Biochemist: The target is an HPt domain-containing protein from Myxococcota, and the site is a face built from helices. Leucines such as L47, L90, L93 and L97 form a greasy patch, while D52, E55, H56 and R59 bring charge and polarity close by. A binder has to bury the first group without stranding the second. What do we start from?

Target sequence: MSTTEESLFAQRAAAGALPYADLLAGRMAEIATALRDGRDQAALAALGDSTDDLEHFLRFLILIQDSVGERSPDQSLAVRDYHEHILGILEGLQPALGHADLVEVADTLEDDLAPSLRSYRDLDAAVQSALSPP

Starting nanobody: QVQLVESGGGLVQAGGSLRLSCAASGFTFPIARIAWYRQAPGKEREWVAAIYALLNLKRYADSVKGRFTISRDNAKNTVYLQMNSLKPEDTAVYYCNVRTLTDYGGTEDYWGQGTQVTVSA

A model of the two together, with the target as the first chain:
């Protein structure tokens, strides 16, 4: 991918990042509700379906971090810290899934992951400004 | 180039066991999910089991839960389906499906050629 193509892709990723994060946050909250309602199979199916989108979002954050770093090191660090925060929640979720502790899964999705996805709004304006043409 | 090679099918008596393998190679994008599907004569292809790279999540269709186990050998880039307590209803062609992430938030699915499993009464 050329430098021009990378820059355009990063601008697209940044423009879509907040609505994408909000969509994922809503899905995480809905999955938590389904788990609390005892709809375990439906909830785990929805979680599985969401893993593709979560992975794409994580890859978007890396691309945004790199592209912003060319113009704004402080904003690049903020994106990196946000990305590492999301990864930490996901890593913590794995043992709960492995032990089938679905109460802990629901708690993590609703109380940690969904709010953290929504908190991308605190970065969005600065990120988009840093990637905008002069 | 992408290659998916299923193996391990065959003829087995009811109550028996088989282990299917799906060896994946040649992928340039990250593999997000590996799944097994099956298609019995005269029926539509149905999902059987999946393993997801993110969260290491494993899921099973209700008809096979407790009898089938999906697993992955990362070193060999191979996914297995251990099938125990086989029933005549499990007779089908079993297909490996690999889903990769692509640029721009998309996914692509790749299918193997299938391996026949026949369970006799």

Structural biologist: A nanobody whose CDR2 covers the leucines and whose CDR3 lies along the polar side. Its L55 packs on the target's L47, L90, L93 and L97, and its R99 forms a salt bridge with the target's D52. Numbering runs sequentially along each chain. Every structure here is a computed model, and whether a mutation helps or hurts binding is likewise a computational prediction that no experiment has confirmed.

Biochemist: Take A53→L/G105→P, one mutation in CDR2 and one in CDR3. Does this pair improve complementarity at the interface with the target?

Structural biologist: Yes, binding is predicted to improve, so this design becomes the reference. L53 has no steady target contact, just like A53 before it. At 105, the glycine's backbone hydrogen bond to the target's H56 gives way to proline packing on F60. Elsewhere, the binder's L54 gains a backbone hydrogen bond to Q94, L55 also reaches T51, and R59 also reaches L44. The extra nonpolar contact may help, but the mutations came together, so neither can claim the gain.

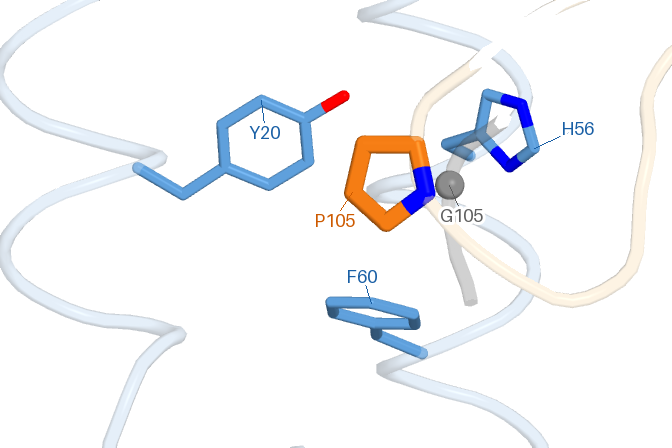
Close-up of G105→P, with the old side chain in gray, the new one in orange and the target's Y20, H56 and F60 in blue. Only one of the repeated predictions is pictured each time, with dashes for its possible hydrogen bonds; the discussion ignores those that don't recur across predictions.

Biochemist: Next is Y52→F in CDR2, which removes only a hydroxyl. Predict its outcome on complex formation with the target.

Structural biologist: Complex formation is predicted to be strongly disfavoured, and the reference stands. The contacts don't explain why. Y52 packs on the target's G48, and F52 still does, while also touching T51. The hydroxyl evidently matters to the prediction, yet the reference shows no hydrogen bond from it to the target, so its role stays open.

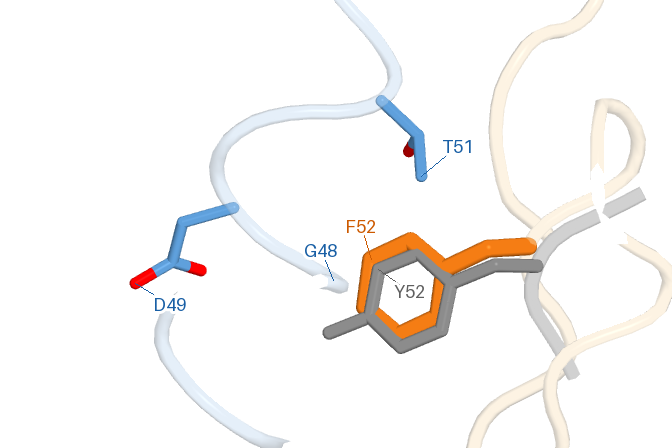
Close-up of Y52→F beside the target's G48, D49 and T51.

Biochemist: And Y52→A, which takes away the whole ring at that position? Is the variant worth pursuing for binding?

Structural biologist: No, it is predicted to bind far worse, and the reference is kept. Y52 lies against the target's G48, but the model of the alanine variant is too uncertain for its contacts to be read. A likely reason is size: alanine is too small to replace the surface that the tyrosine ring offers.

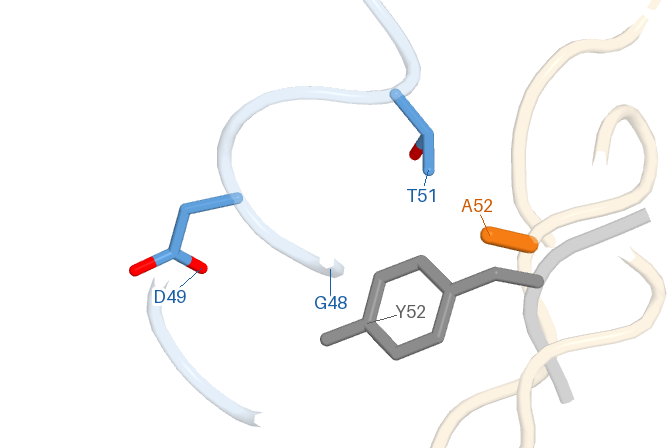
Close-up of Y52→A beside the target's G48, D49 and T51.

Biochemist: Two positions along in CDR2, L54→Y swaps an aliphatic side chain for a larger aromatic one. Does it improve complementarity at the interface with the target?

Structural biologist: No, binding is predicted to worsen by a wide margin, so the reference doesn't change. The binder's L54 packs on the target's T51 and L54, and its backbone hydrogen-bonds to Q94. With tyrosine, no trustworthy placement emerges, so there are no new contacts to compare. Tyrosine is bulkier and more polar than leucine, and either property could be at fault in a spot that leucine fills.

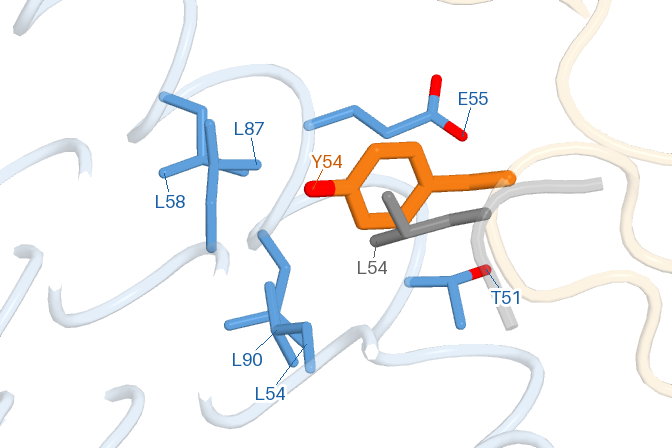
Close-up of L54→Y beside the target's T51, L54, E55, L58, L87 and L90.

Biochemist: Moving to CDR1, A32→S adds a small hydroxyl. Predict its outcome on complex formation with the target.

Structural biologist: Complex formation is predicted to be favoured, and the serine is carried forward in a new reference. A32 has only marginal contact with the target's D52, whereas S32 hydrogen-bonds to it. That comes despite losses in CDR3, where Y104 no longer packs on F9, nor P105 on F60. The probable benefit is a polar partner for an acidic side chain that alanine could not satisfy.

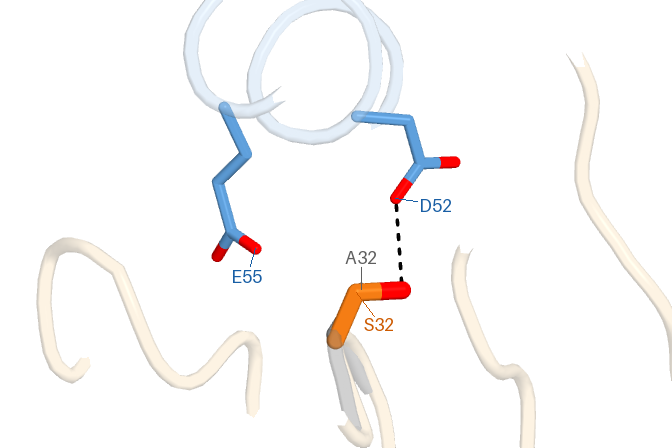
Close-up of A32→S beside the target's D52 and E55.

Biochemist: The target is acidic around D52 and E55, and L101 in CDR3 sits nearby. Is the L101→K variant worth pursuing for binding?

Structural biologist: No, it is predicted to bind far worse, and the reference remains. L101 packs on the target's D52, E55 and H56. K101 does make a salt bridge with E55, and packs on it, but its contacts with D52 and H56 disappear. So do P30's packing on the target's R59 and G106's backbone hydrogen bond to H56. One new charge pair probably doesn't repay the lost nonpolar packing.

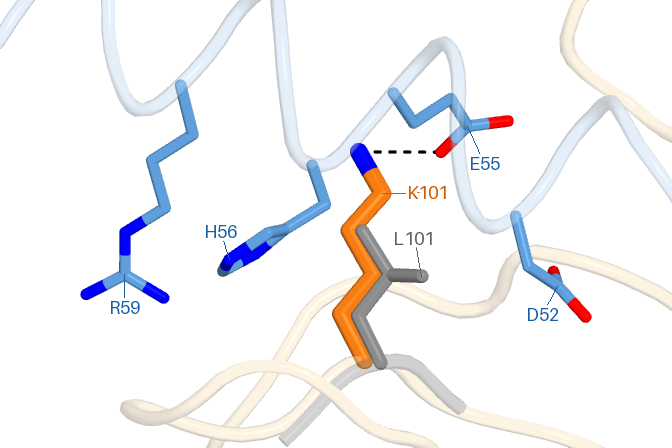
Close-up of L101→K beside the target's D52, E55, H56 and R59.

Biochemist: P105→G puts the original glycine back into the current reference. Does it improve complementarity at the interface with the target?

Structural biologist: No, binding is predicted to be unchanged, and the reference keeps its proline. P105 now makes only slight contact with the target's H56, while G105 recovers a backbone hydrogen bond to it. The two may simply offset each other. The result also suggests that proline contributes little in this background, though it cannot settle how the earlier pair of mutations divided its gain.

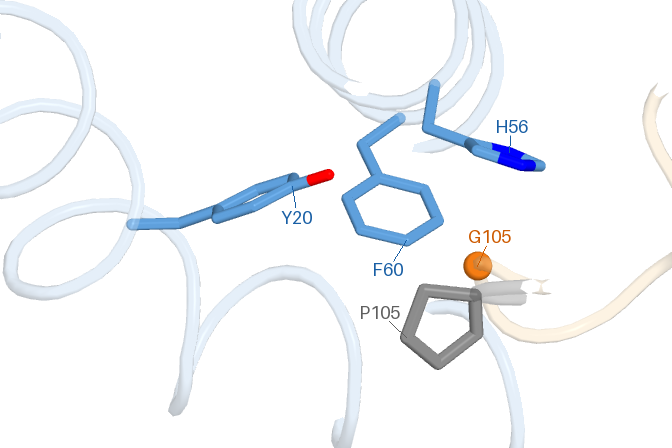
Close-up of P105→G beside the target's Y20, H56 and F60.

Biochemist: Back to CDR2, with L54→N, a smaller and polar replacement. Predict its outcome on complex formation with the target.

Structural biologist: Complex formation is predicted to be strongly disfavoured, and the reference stays. The binder's L54 packs on the target's T51, L54, E55 and L90, with its backbone bonded to Q94. In the asparagine model the nanobody sits differently on the target: N54 packs on L58 and R59, hydrogen-bonds to H83, and makes a backbone hydrogen bond to E55. Asparagine is probably too polar for the largely nonpolar surroundings that leucine occupies.

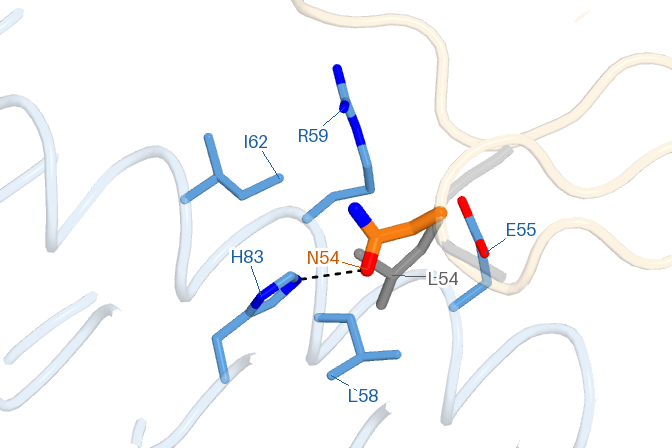
Close-up of L54→N, with the old binder laid onto the new pose, beside the target's E55, L58, R59, I62 and H83.

Biochemist: R59 is at the far end of CDR2. R59→K keeps the positive charge but changes the group that carries it. Is the variant worth pursuing for binding?

Structural biologist: No, it is predicted to bind far worse, so the reference is retained. The binder's R59 packs on the target's L44 and A45. For K59 the model gives no dependable position, so we cannot say which contacts survive. Since both residues are positively charged, charge alone seems not to be what this position needs.

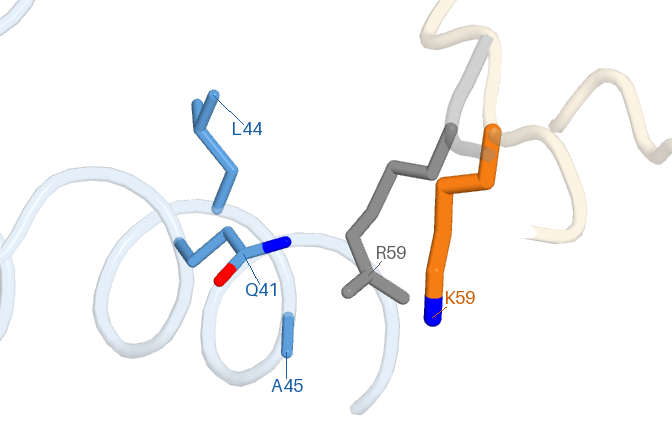
Close-up of R59→K beside the target's Q41, L44 and A45.

Biochemist: In CDR3, T102→K introduces a long, charged side chain. Does it improve complementarity at the interface with the target?

Structural biologist: No, binding is predicted to stay as it was, and the reference is unaltered. T102 makes only glancing contact with the target's H56. K102 does little more, grazing H56 and R59. A side chain so lightly engaged before and after probably has little to offer or to lose.

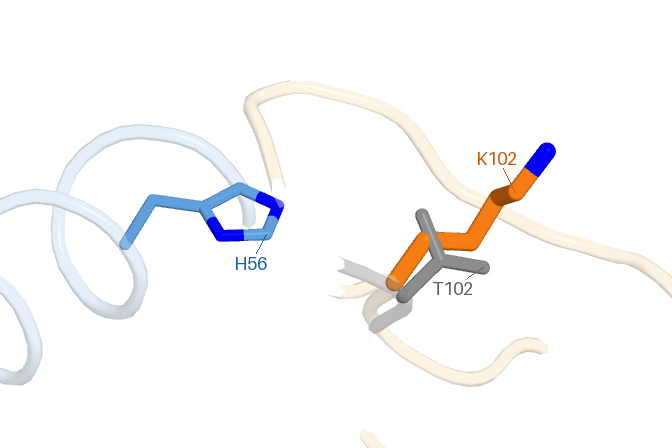
Close-up of T102→K beside the target's H56.

Biochemist: Y104→F, also in CDR3, is another loss of a tyrosine hydroxyl. Predict its outcome on complex formation with the target.

Structural biologist: Complex formation is predicted to be favoured, and F104 joins the reference. Y104 packs on the target's Y20 and F60; F104 keeps Y20 and exchanges F60 for H56. The ring still has aromatic company, and the hydroxyl made no recorded bond to the target, so a less polar side chain may simply be easier to bury here.

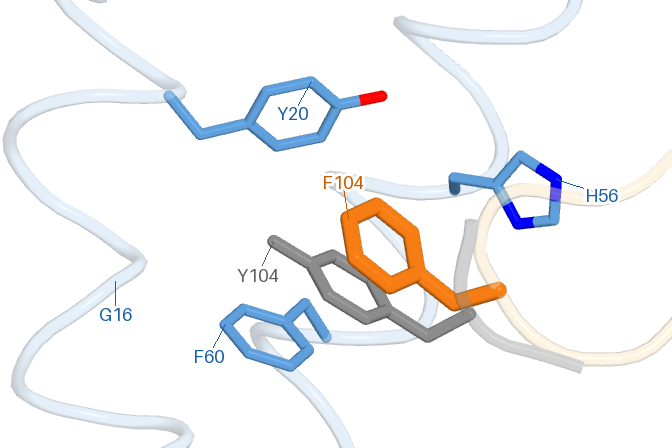
Close-up of Y104→F beside the target's G16, Y20, H56 and F60.

Biochemist: Position 59 again, now with R59→N, which is shorter and uncharged. Is the variant worth pursuing for binding?

Structural biologist: No, it is predicted to bind worse, and the reference holds. Arginine packs on the target's L44 and A45. N59 packs on L44 and hydrogen-bonds to that residue's backbone, but no longer reaches A45. The shorter side chain likely covers too little surface for the new bond to make up the difference.

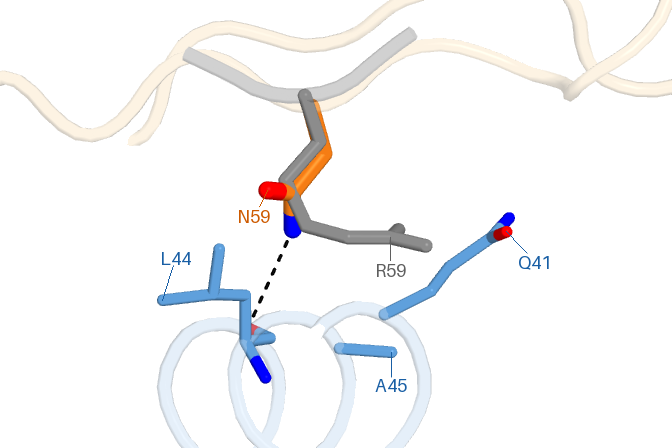
Close-up of R59→N beside the target's Q41, L44 and A45.

Biochemist: Now a pair, F29→R in CDR1 with D103→E in CDR3. Does it improve complementarity at the interface with the target?

Structural biologist: No, binding is predicted to be unchanged, and the reference carries on without them. Neither F29 nor R29 holds a steady contact with the target, and residue 103 only brushes H56 as aspartate or as glutamate. With so little contact at stake, a neutral result is reasonable, although opposing small effects within the pair can't be excluded.

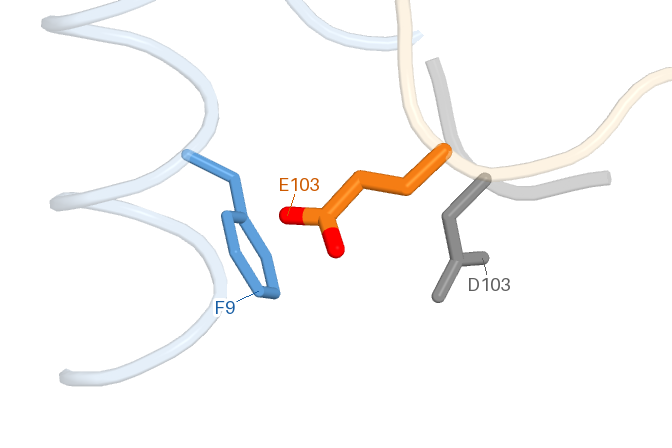
Close-up of D103→E beside the target's F9.

Biochemist: L101→P returns to the CDR3 leucine, with a side chain that is nonpolar but rigid. Predict its outcome on complex formation with the target.

Structural biologist: Complex formation is predicted to be disfavoured, and the reference is kept. Leucine packs on the target's D52, E55 and H56, while P101 packs on H56 alone. T102 gains a backbone hydrogen bond to H56, which evidently doesn't compensate. Being nonpolar is apparently not enough; the side chain must also cover its neighbours.

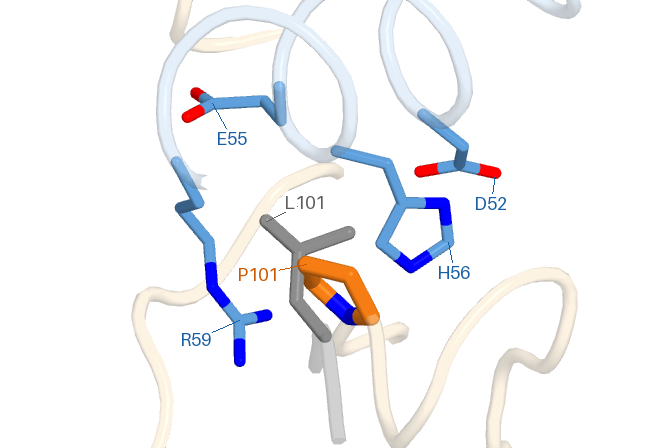
Close-up of L101→P beside the target's D52, E55, H56 and R59.

Biochemist: L101→V/G106→R combines a shorter aliphatic side chain with a large charged one. Is the variant worth pursuing for binding?

Structural biologist: Not for binding; it is predicted to be unchanged, so the reference stays put. V101 packs on the target's D52, E55 and H56, just as leucine does. R106 keeps the hydrogen bond to H56, which the backbone makes in both cases. N56 newly packs on Q94, and T102 gains a backbone bond to H56. Preserved contacts fit a neutral result, but the pair doesn't show what either mutation does alone.

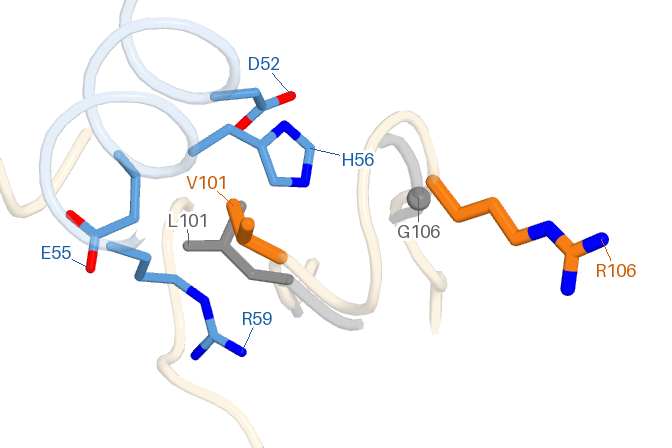
Close-up of L101→V/G106→R beside the target's D52, E55, H56 and R59.

Biochemist: And L101→Q, close to leucine in length but polar? Does it improve complementarity at the interface with the target?

Structural biologist: No, binding is predicted to worsen, and the reference is not replaced. Q101 hydrogen-bonds to the target's D52 and H56 and packs on H56, but loses the packing on D52 and E55. T102 gains a backbone bond to R59 and P105 packs on F60, while F104 lets go of both Y20 and H56. The new polar bonds probably don't make up for the lost nonpolar cover.

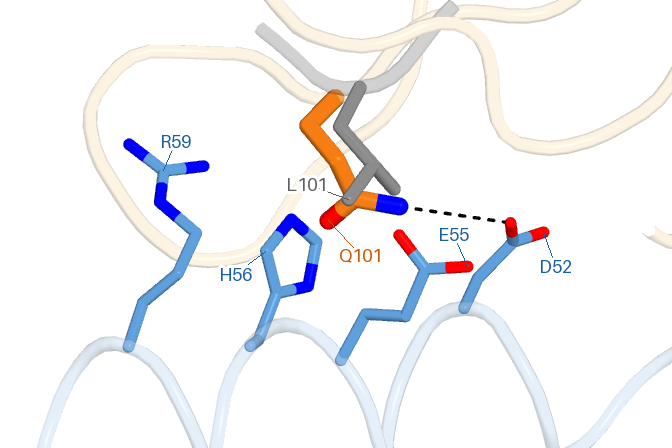
Close-up of L101→Q beside the target's D52, E55, H56 and R59.

Biochemist: Which design comes out best, then?

Structural biologist: The one carrying A53→L, G105→P, A32→S and Y104→F, predicted to bind far better than the starting nanobody.

Final nanobody: QVQLVESGGGLVQAGGSLRLSCAASGFTFPISRIAWYRQAPGKEREWVAAIYLLLNLKRYADSVKGRFTISRDNAKNTVYLQMNSLKPEDTAVYYCNVRTLTDFPGTEDYWGQGTQVTVSA

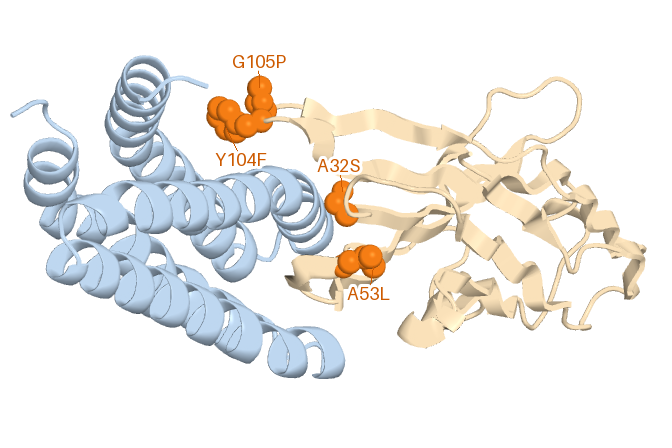
The whole final complex, with the target in pale blue, the binder in pale orange and the side chains that differ from the start as orange spheres.

Biochemist: So what does this target want from a binder?

Structural biologist: The predictions favor a nonpolar CDR2 core. Leucine at 54 suits the surface around the target's T51 and L54, where tyrosine and asparagine both fare far worse. L55 and L57 cover L47 and its leucine neighbours, though neither was varied. Keep tyrosine at 52, since even phenylalanine is strongly disfavoured, for reasons the contacts leave unclear. Keep arginine at 59, over L44 and A45; lysine and asparagine both lose out.

On the polar side, position 101 wants an aliphatic side chain that spans D52, E55 and H56. Leucine does this, and valine appears tolerated, though it was tried only alongside G106→R. Avoid lysine, glutamine and proline there: new polar bonds did not rescue the first two. A small hydroxyl at 32 suits D52, and phenylalanine at 104 suits the aromatic surroundings of Y20 and H56. R99, paired with D52, and D62, bonded to Q41, look useful but are untested.

Positions 102 and 105 seem more forgiving, so they are poor places to look for large gains. The broader lesson is to match each side chain to its immediate neighbours: a hydroxyl is worth keeping at 52 and worth losing at 104, and a charge near an acidic residue is no help if it costs the packing around it.